# Reading a minibinder interface with holo-[acyl-carrier-protein] synthase

The target is holo-[acyl-carrier-protein] synthase from Synergistales.

Target sequence: MIKGTGVDLCSIPRMKLHIRSEKFLKRVFSEEEISFALSKACPEQHFAGYYAAREALAKALTLGLWDMGLKNAWVVHGKMGEPQFSFNDILIKILAERGISKAWLSISHERDMAIAFVILEA

Starting binder sequence: MSLLEQVLNEMIEQTKRAKPDGIGLTQPLKDPLLAFLKDAKARYLASPREEENNMNASQVLKHLAKLFKPFDRRMAAAGKLDN

Backbone model:
């Protein structure tokens, strides 16, 4: 049973400007995300995807991004490189209260935009 | 109604109602996002295939991600994206 859907785009060029600030990076992204993205040729593509994923998740939960909490969910990568959400106890509690047992995530990026898609299931 | 169509309908309505974020990373892209979702829906409705009718959640997301790449290239070539 679908409990929510979310989608959002994030500008890669604008993200490239924001990530010049270490303060911005540490406020928004997890250490795992920072370490992974900075190991890649185009870190801004990955950061834009991670931000879009947060926005898409918040939309799927019908929450504002601040009410969900930027640090309460982050993206990790499986063995095949596939993006997946990881959640802290605050987000786990929200999902459980809403009867959500599965969060599906897809991230794609190209020249100027990253997109994230989220489906939440019971 | 297929899961793909249901998801597209929900995402289209969500995008129409979206409020500006505080740092402008997503709001200037509302019109391109809506255009993508509407294009994806129109393509499905014009000639739905059995595979698209039977997709689960994971497959729907992978399908939408595949559609995004050609769309992004068309928008960038037309000069409709804010760089």
């Amino acid at each position: 049973m679908i409990k929510g859907t979310g989608v959002d785009l994030c500008s890669i060029p604008r993200m490239k400007l924001h990530i010049r600030s270490e303060k911005f990076l540490k406020r928004v992204f997890s250490e795992e995300e920072i370490s992974f993205a900075l190991s890649k040729a185009c870190p801004e593509q990955h950061f834009a995807g991670y931000y879009a994923a947060r926005e898409a998740l918040a939309k799927a939960l019908t929450l504002g991004l601040w009410d969900m909490g930027l640090k309460n969910a982050w993206v990790v990568h499986g063995k095949m490189g596939e993006p997946q959400f990881s959640f802290n106890d605050i987000l786990i509690k929200i999902l459980a209260e809403r009867g959500i047992s599965k969060a599906w995530l897809s991230i794609s990026h190209e020249r100027d935009m990253a997109i994230a898609f989220v489906i939440l299931e019971a | 109604m297929s899961l793909l169509e249901q998801v597209l309908n929900e995402m289209i309505e969500q995008t129409k109602r979206a409020k500006p974020d505080g740092i402008g990373l997503t709001q200037p892209l509302k019109d391109p996002l809506l255009a993508f979702l509407k294009d994806a829906k129109a393509r499905y409705l014009a000639s739905p295939r059995e595979e698209e009718n039977n997709m689960n959640a994971s497959q729907v997301l992978k399908h939408l991600a595949k559609l995004f790449k050609p769309f992004d290239r068309r928008m960038a070539a037309a000069g409709k994206l804010d760089n």

Every structure and outcome here comes from computation, not from measurement.

## 1. Phe36Lys

The starting binder is the first template, the best design so far against which a mutant is judged. Its Phe36, in helix 2, rests against target Ile115 and Phe117. Can the Phe36Lys mutant out-bind the template?

Prediction: No, it falls short, and the template stays.

Lys36 finds no stable partner, and binder Phe68 and Leu81 lose target Leu9 and Met113, respectively. A flexible, charged side chain is probably a poor match for this hydrophobic strand surface.

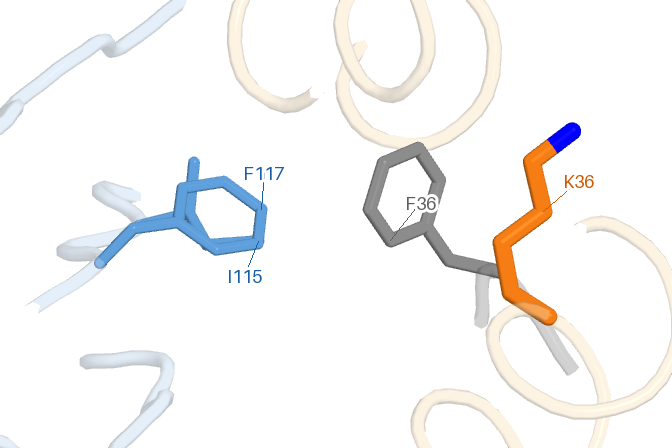
Phe36Lys, with the old side chain in gray, the new one in orange, and target Ile115 and Phe117 in blue. These views use one predicted model apiece and draw its polar contacts as dashes; the discussion ignores those that don't recur across predictions.

## 2. Ile23Gln and Leu33Ile

Binder Ile23, in a loop, touches target Phe24 and Tyr51, while Leu33 in helix 2 lies on target Val7 and Leu9. Should Ile23Gln with Leu33Ile be avoided?

Prediction: Not necessarily; the pair is neutral, and is not carried forward.

Gln23 meets target Trp66 instead, and Ile33 keeps both old partners while adding target Asp8. Isoleucine preserves leucine's size and hydrophobicity, which may explain why it is tolerated.

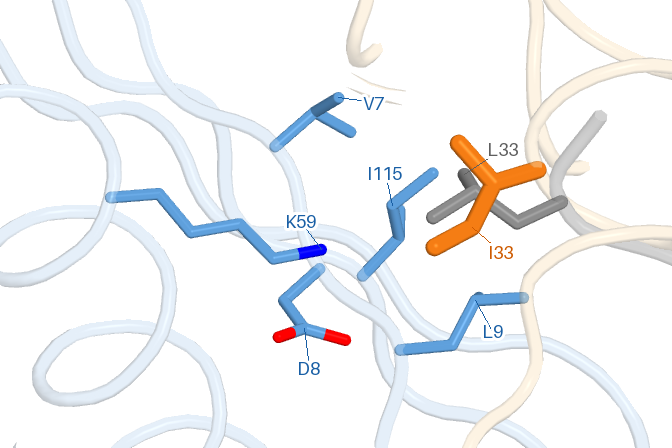
Leu33Ile beside target Val7, Asp8, Leu9, Lys59 and Ile115.

## 3. Ala18Ser and Ile23Val

In the binder's loop, Ala18 only grazes target Lys59, and Ile23 sits against target Phe24 and Tyr51. May I ask whether Ala18Ser with Ile23Val is bad news for binding?

Prediction: No, neither good nor bad, so the template stays.

Ser18 remains at the margin, and the shorter Val23 just brushes target His18 and Tyr51. Loosening these contacts has no evident cost, suggesting that position 23 carries little of the interface.

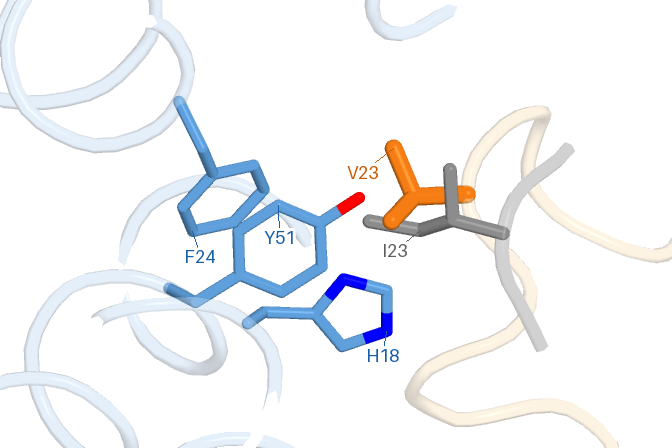
Ile23Val near target His18, Phe24 and Tyr51.

## 4. Leu25Asp and Leu33Trp

Binder loop residue Leu25 nestles among target Cys10, Arg14, Met15, His18 and Tyr51, and shares a backbone hydrogen bond with target Ser11. Binder Leu33 covers target Val7 and Leu9. Is Leu25Asp with Leu33Trp a gain or a loss for binding, in your view?

Prediction: Seemingly a large loss; both substitutions are dropped.

The mutant cannot be placed reliably on the target, so its contacts are unknown. Burying a charge at 25 or crowding in a large ring at 33 could each be responsible.

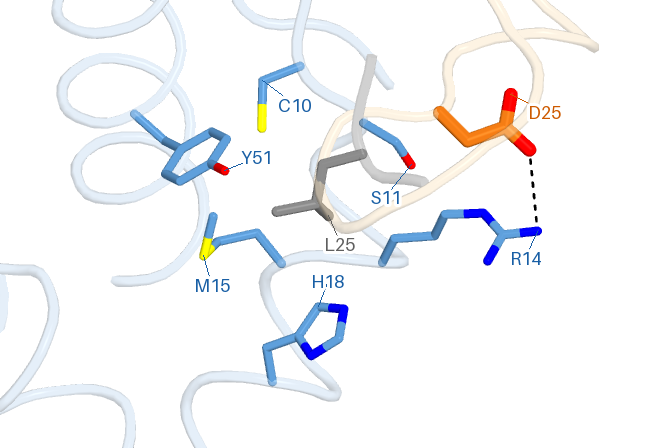
Leu25Asp with target Cys10, Ser11, Arg14, Met15, His18 and Tyr51.

## 5. Ala18Ser and Leu61Val

Binder Ala18 skims target Lys59, and Leu61 in helix 3 reaches target Trp104, Leu105, Ser106, Phe117 and Ile119. Ala18Ser with Leu61Val would impair recognition of the target: true?

Prediction: Not true; recognition stays steady, and the template is unchanged.

Val61 retains target Trp104, Phe117 and Ile119. The binder shifts, losing some contacts but bringing its Leu37 onto target Val7 and its Leu64 onto target Ile119. This repacking may offset the shorter side chain.

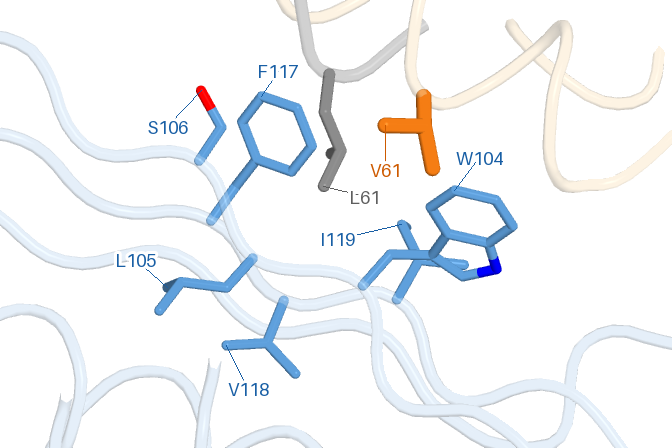
Leu61Val among target Trp104, Leu105, Ser106, Phe117, Val118 and Ile119.

## 6. Val7Arg and Leu33Phe

The binder's Val7, in helix 1, touches target Thr5 and Ile119, and its Leu33 touches the target's Val7 and Leu9. What would you expect Val7Arg with Leu33Phe to do to binding strength, if anything?

Prediction: Probably weaken it greatly; neither is kept.

Arg7 hydrogen-bonds to the backbone of target Ile2 but leaves Ile119, and Phe33 adds target Asp8 and Ile115. The binder moves, and its Met11 loses target Thr5 and Phe117. Either larger side chain might be disturbing the fit of the helices.

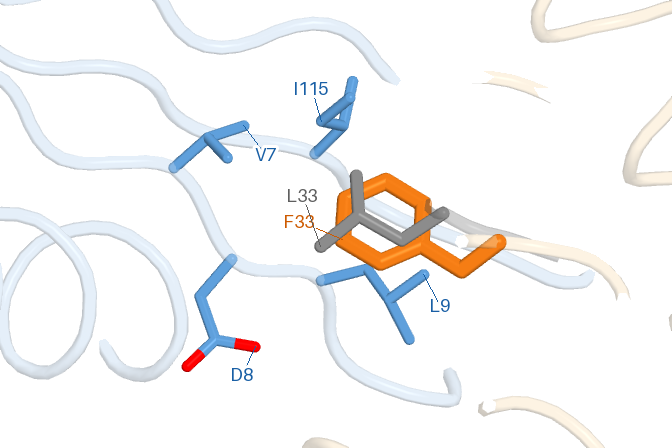
Leu33Phe against target Val7, Asp8, Leu9 and Ile115.

## 7. Leu61Val

Binder Leu61 spans the target strands that bear Trp104 and Phe117. Can the mutant carrying Leu61Val alone out-bind the template?

Prediction: No, it ties, and the template stays.

Val61 again gives up target Leu105 and Ser106 while holding Trp104, Phe117 and Ile119. Those remaining hydrophobic contacts appear sufficient, with or without the serine at binder position 18.

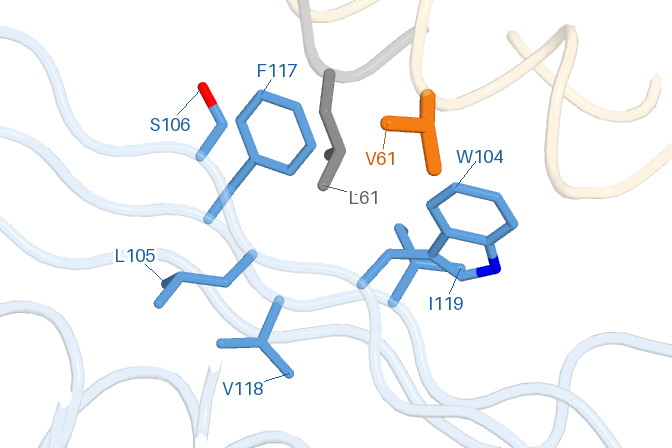
Leu61Val facing target Trp104, Leu105, Ser106, Phe117, Val118 and Ile119.

## 8. Thr26Lys and Arg73Tyr

Binder loop residue Thr26 contacts target Asp8, Tyr51 and Glu55, and Arg73 in helix 3 forms a salt bridge with target Glu110. Should Thr26Lys with Arg73Tyr be avoided?

Prediction: Not necessarily; the effect is neutral, and the template stands.

Lys26 only brushes target Arg14, pairing with neither acid, while Tyr73 trades the salt bridge for contact with target Met113. The old contacts may contribute little, or the changes may cancel.

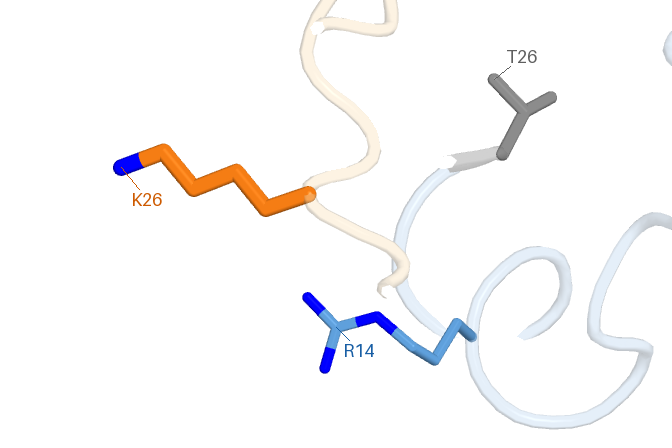
Thr26Lys near target Arg14, with the old binder overlaid on the new pose.

## 9. Pro32Phe and Asp82Pro

Binder Pro32, in helix 2, scarcely reaches target Leu9, and Asp82 in the binder's tail has no lasting partner. May I ask whether Pro32Phe with Asp82Pro is bad news for binding?

Prediction: No, it's good news, and this mutant becomes the template.

Phe32 settles against target Met113, and Pro82 lightly touches target Arg111 and Met113. The binder's Leu25 meanwhile loses target Cys10, Ser11 and Arg14. The ring plausibly covers more hydrophobic surface, and removing a proline may steady helix 2, but neither substitution can be credited alone.

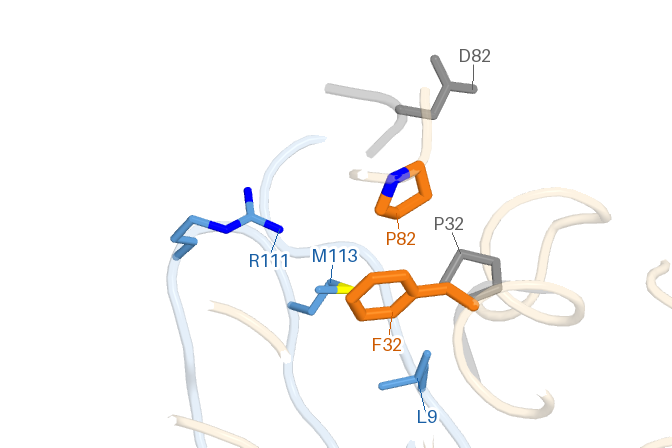
Pro32Phe and Asp82Pro with target Leu9, Arg111 and Met113.

## 10. Asp72Glu

In the new template, Asp72 of helix 3 forms a salt bridge with target Arg111 but also presses against the like-charged target Glu110. Would you call Asp72Glu a gain or a loss for binding?

Prediction: Seemingly neither; it is a wash and is not kept.

Glu72 touches target Glu110 and Met113, without the salt bridge. The longer side chain still puts one acid beside another, which may be why little changes.

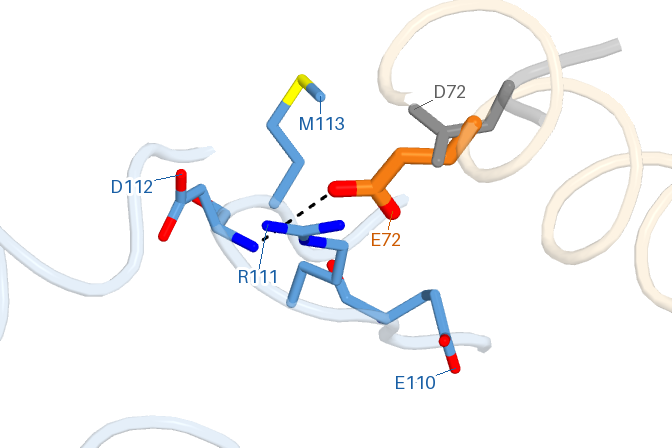
Asp72Glu beside target Glu110, Arg111, Asp112 and Met113.

## 11. Leu81Val

Leu81, in the binder's tail, leans on target Arg111. Leu81Val would impair recognition of the target: true?

Prediction: Not true; recognition holds steady, and the template keeps its leucine.

Val81 makes the same contact, and nothing else changes. A smaller hydrophobic side chain seems adequate at this edge of the interface.

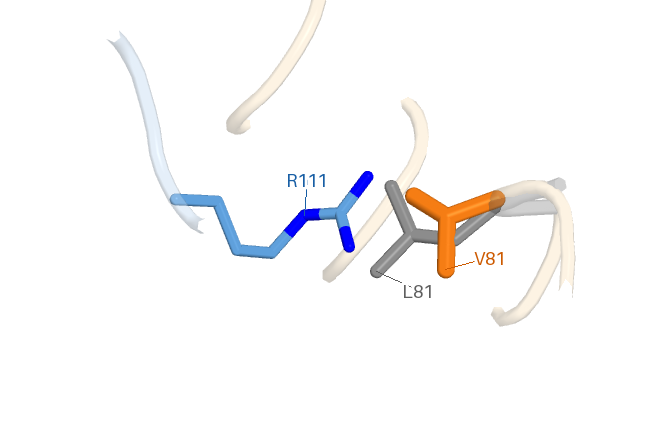
Leu81Val next to target Arg111.

## 12. Ile23Tyr and Ala65Val

Binder Ile23 now touches target His18, Phe24 and Tyr51, and Ala65 in helix 3 sits on target Phe117. What would you expect Ile23Tyr with Ala65Val to do to binding strength?

Prediction: Probably weaken it, so the template stays.

Tyr23 makes only glancing contact with target Arg14 and Tyr51, while Val65 keeps target Phe117 and adds Ser108. Since position 23 accepts glutamine and valine in other mutants, crowding by the branched Val65 is plausible, although the bulky tyrosine could also be responsible.

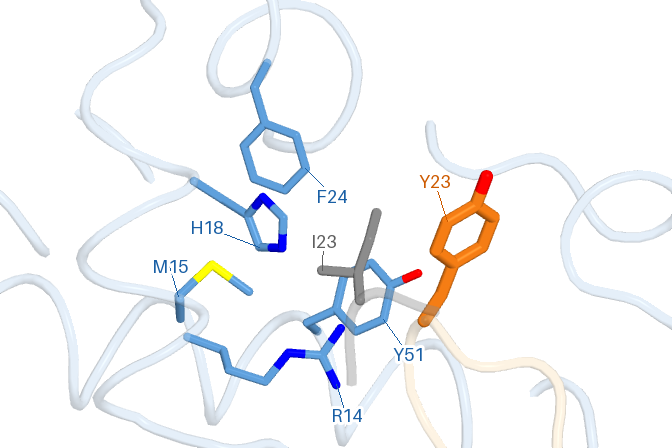
Ile23Tyr with target Arg14, Met15, His18, Phe24 and Tyr51.

## 13. Leu25Met

In this template, binder Leu25 merely skims target Asp8, Leu9 and Lys59. Can the Leu25Met mutant out-bind the template?

Prediction: No, it ties, and is set aside.

Met25 rests on target Leu9, while binder Glu10 and Leu33 lose packing against target Thr5 and Asp8, respectively. One flexible hydrophobic residue apparently serves as well as another in this loosely engaged position.

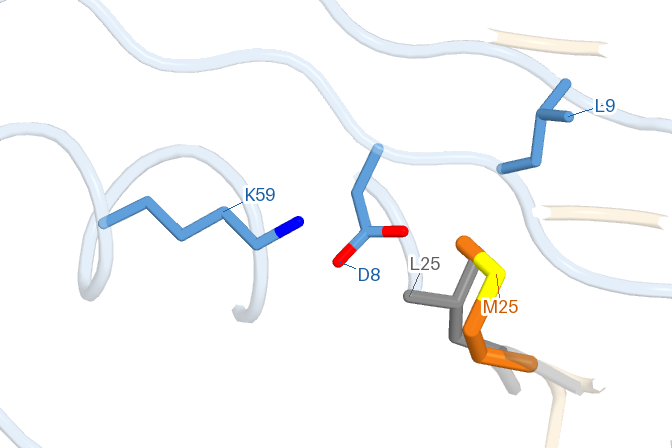
Leu25Met near target Asp8, Leu9 and Lys59.

## 14. Leu81Ile

Binder Leu81, in the tail, has target Arg111 as its partner. Should Leu81Ile be avoided?

Prediction: Not necessarily; it's neutral, and the template is unchanged.

Ile81 keeps that contact, and binder Leu25 gains target Leu9. With leucine, valine and isoleucine faring alike, exact shape seems unimportant at position 81.

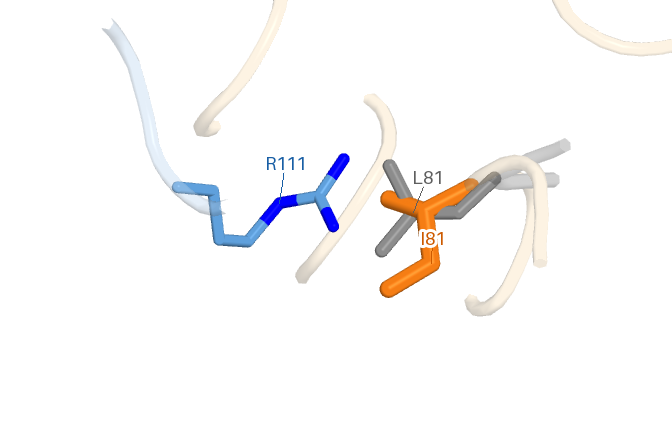
Leu81Ile next to target Arg111.

## 15. Phe36Leu

The ring of binder Phe36, in helix 2, lies against target Ile115 and Phe117. Is Phe36Leu a gain or a loss for binding, in your view?

Prediction: Seemingly a large loss; phenylalanine stays.

Leu36 makes no lasting contact with the target, and binder Phe68 loses target Leu9. Because leucine and lysine both fail to engage this patch, hydrophobicity alone appears insufficient. The reach and flat face of the ring probably matter.

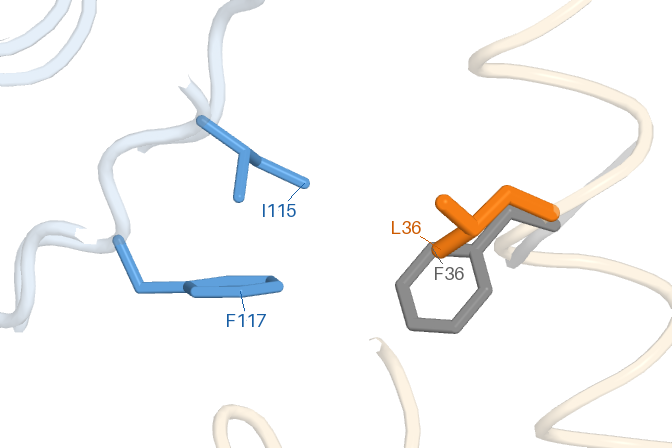
Phe36Leu opposite target Ile115 and Phe117.

## 16. Asp72Val

Binder Asp72, in helix 3, pairs with target Arg111 while lying close to the negative charge of target Glu110. Asp72Val would impair recognition of the target: true?

Prediction: Not true; recognition is expected to improve, and this mutant becomes the template.

Val72 fits against target Glu110, Arg111 and Met113, and binder Phe32 and Leu25 gain target Leu9. Valine likely removes a repulsion that glutamate preserves, while covering the methionine and the nonpolar stems of the charged residues. Together these effects seem to outweigh the lost salt bridge.

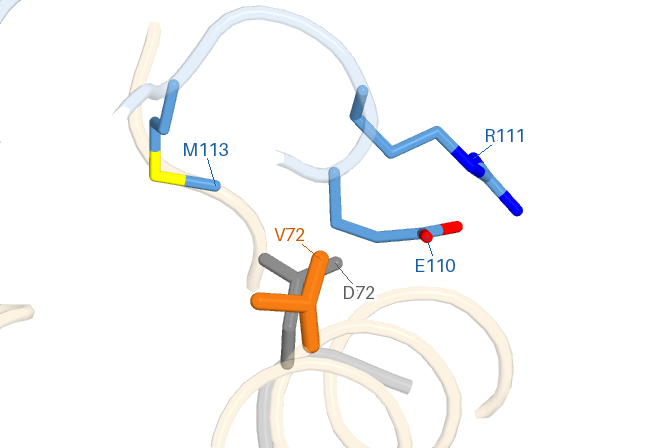
Asp72Val among target Glu110, Arg111 and Met113.

## 17. Leu33Phe and Ala57Leu

Binder Leu33 lies along target Val7, Asp8 and Leu9, and Ala57 in helix 3 touches target Ile119 and Glu121. What, if anything, would you expect Leu33Phe with Ala57Leu to do to binding strength?

Prediction: Probably weaken it greatly; both are discarded.

Phe33 reaches target Ile115 and Leu57 reaches target Ile2, but binder Leu29 and Leu3 lose target Leu9 and Ile2, respectively. The added bulk may displace neighbors. Every mutant with an aromatic residue at 33 fares much worse, which casts suspicion on that position, though each carries a second substitution.

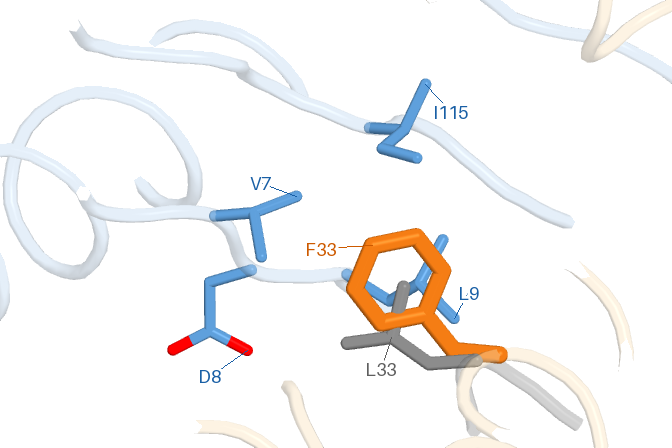
Leu33Phe alongside target Val7, Asp8, Leu9 and Ile115.

## 18. Ala65Ser and Lys69Arg

In binder helix 3, Ala65 touches target Phe117 and Lys69 touches target Glu110. May I ask whether Ala65Ser with Lys69Arg is bad news for binding?

Prediction: No, neither good nor bad; the template stays.

Both contacts persist, while Ser65 adds a hydrogen bond to target Ser106 and Arg69 adds one to the backbone of target His109. These bonds may only repay the cost of taking polar groups out of water.

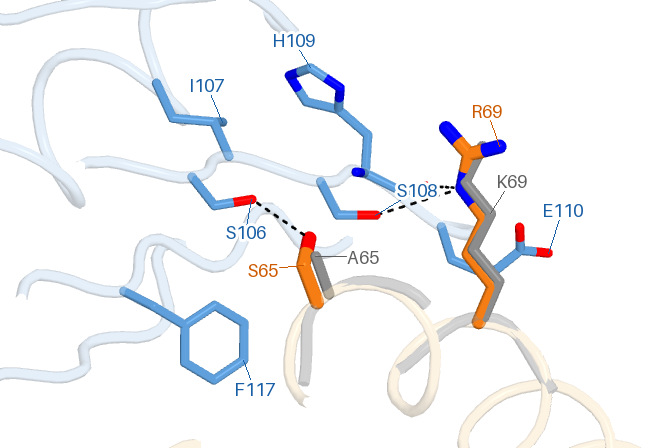
Ala65Ser and Lys69Arg with target Ser106, Ser108, His109, Glu110 and Phe117.

## The best design and what the target favors

The best design is mutant 16, which carries Pro32Phe, Asp72Val and Asp82Pro. It is predicted to bind far better than the starting binder, with a confidently modelled interface.

Final binder sequence: MSLLEQVLNEMIEQTKRAKPDGIGLTQPLKDFLLAFLKDAKARYLASPREEENNMNASQVLKHLAKLFKPFVRRMAAAGKLPN

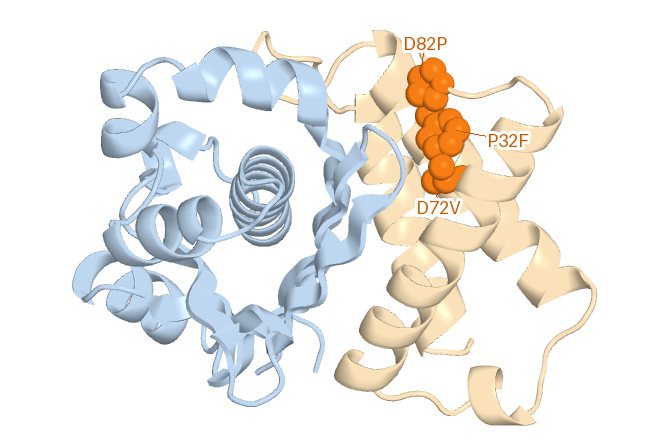
The final complex, with the target in pale blue, the binder in pale orange, and the side chains that differ from the start as orange spheres.

The predictions favor a closely fitted hydrophobic face over the target's strands, especially its Val7, Leu9, Met113, Ile115, Phe117 and Ile119. The binder supplies it through Val7 and Met11 in helix 1, Leu29, Phe32, Leu33 and Phe36 in helix 2, and Leu61, Leu64 and Phe68 in helix 3, though several of these are never varied. Binder Glu10 and Gln14 add hydrogen bonds along the target strand bearing Thr5.

The clearest preferences on the binder are phenylalanine at 36 and nonpolar valine, in place of an acid, at 72. Phe32 and Pro82 are favored as a pair. Position 33 appears to suit leucine or isoleucine, position 61 leucine or valine, and position 65 a small residue such as alanine or serine. Loop positions 25 and 81 accept similar hydrophobic replacements without benefit.

The predictions argue against removing the ring at binder position 36 or leaving an acid beside target Glu110. With less certainty, because the substitutions come in pairs, they disfavor aromatics at 33, arginine at 7, tyrosine at 23, aspartate at 25, leucine at 57 and valine at 65. Extra contacts or hydrogen bonds do not by themselves promise better predicted binding.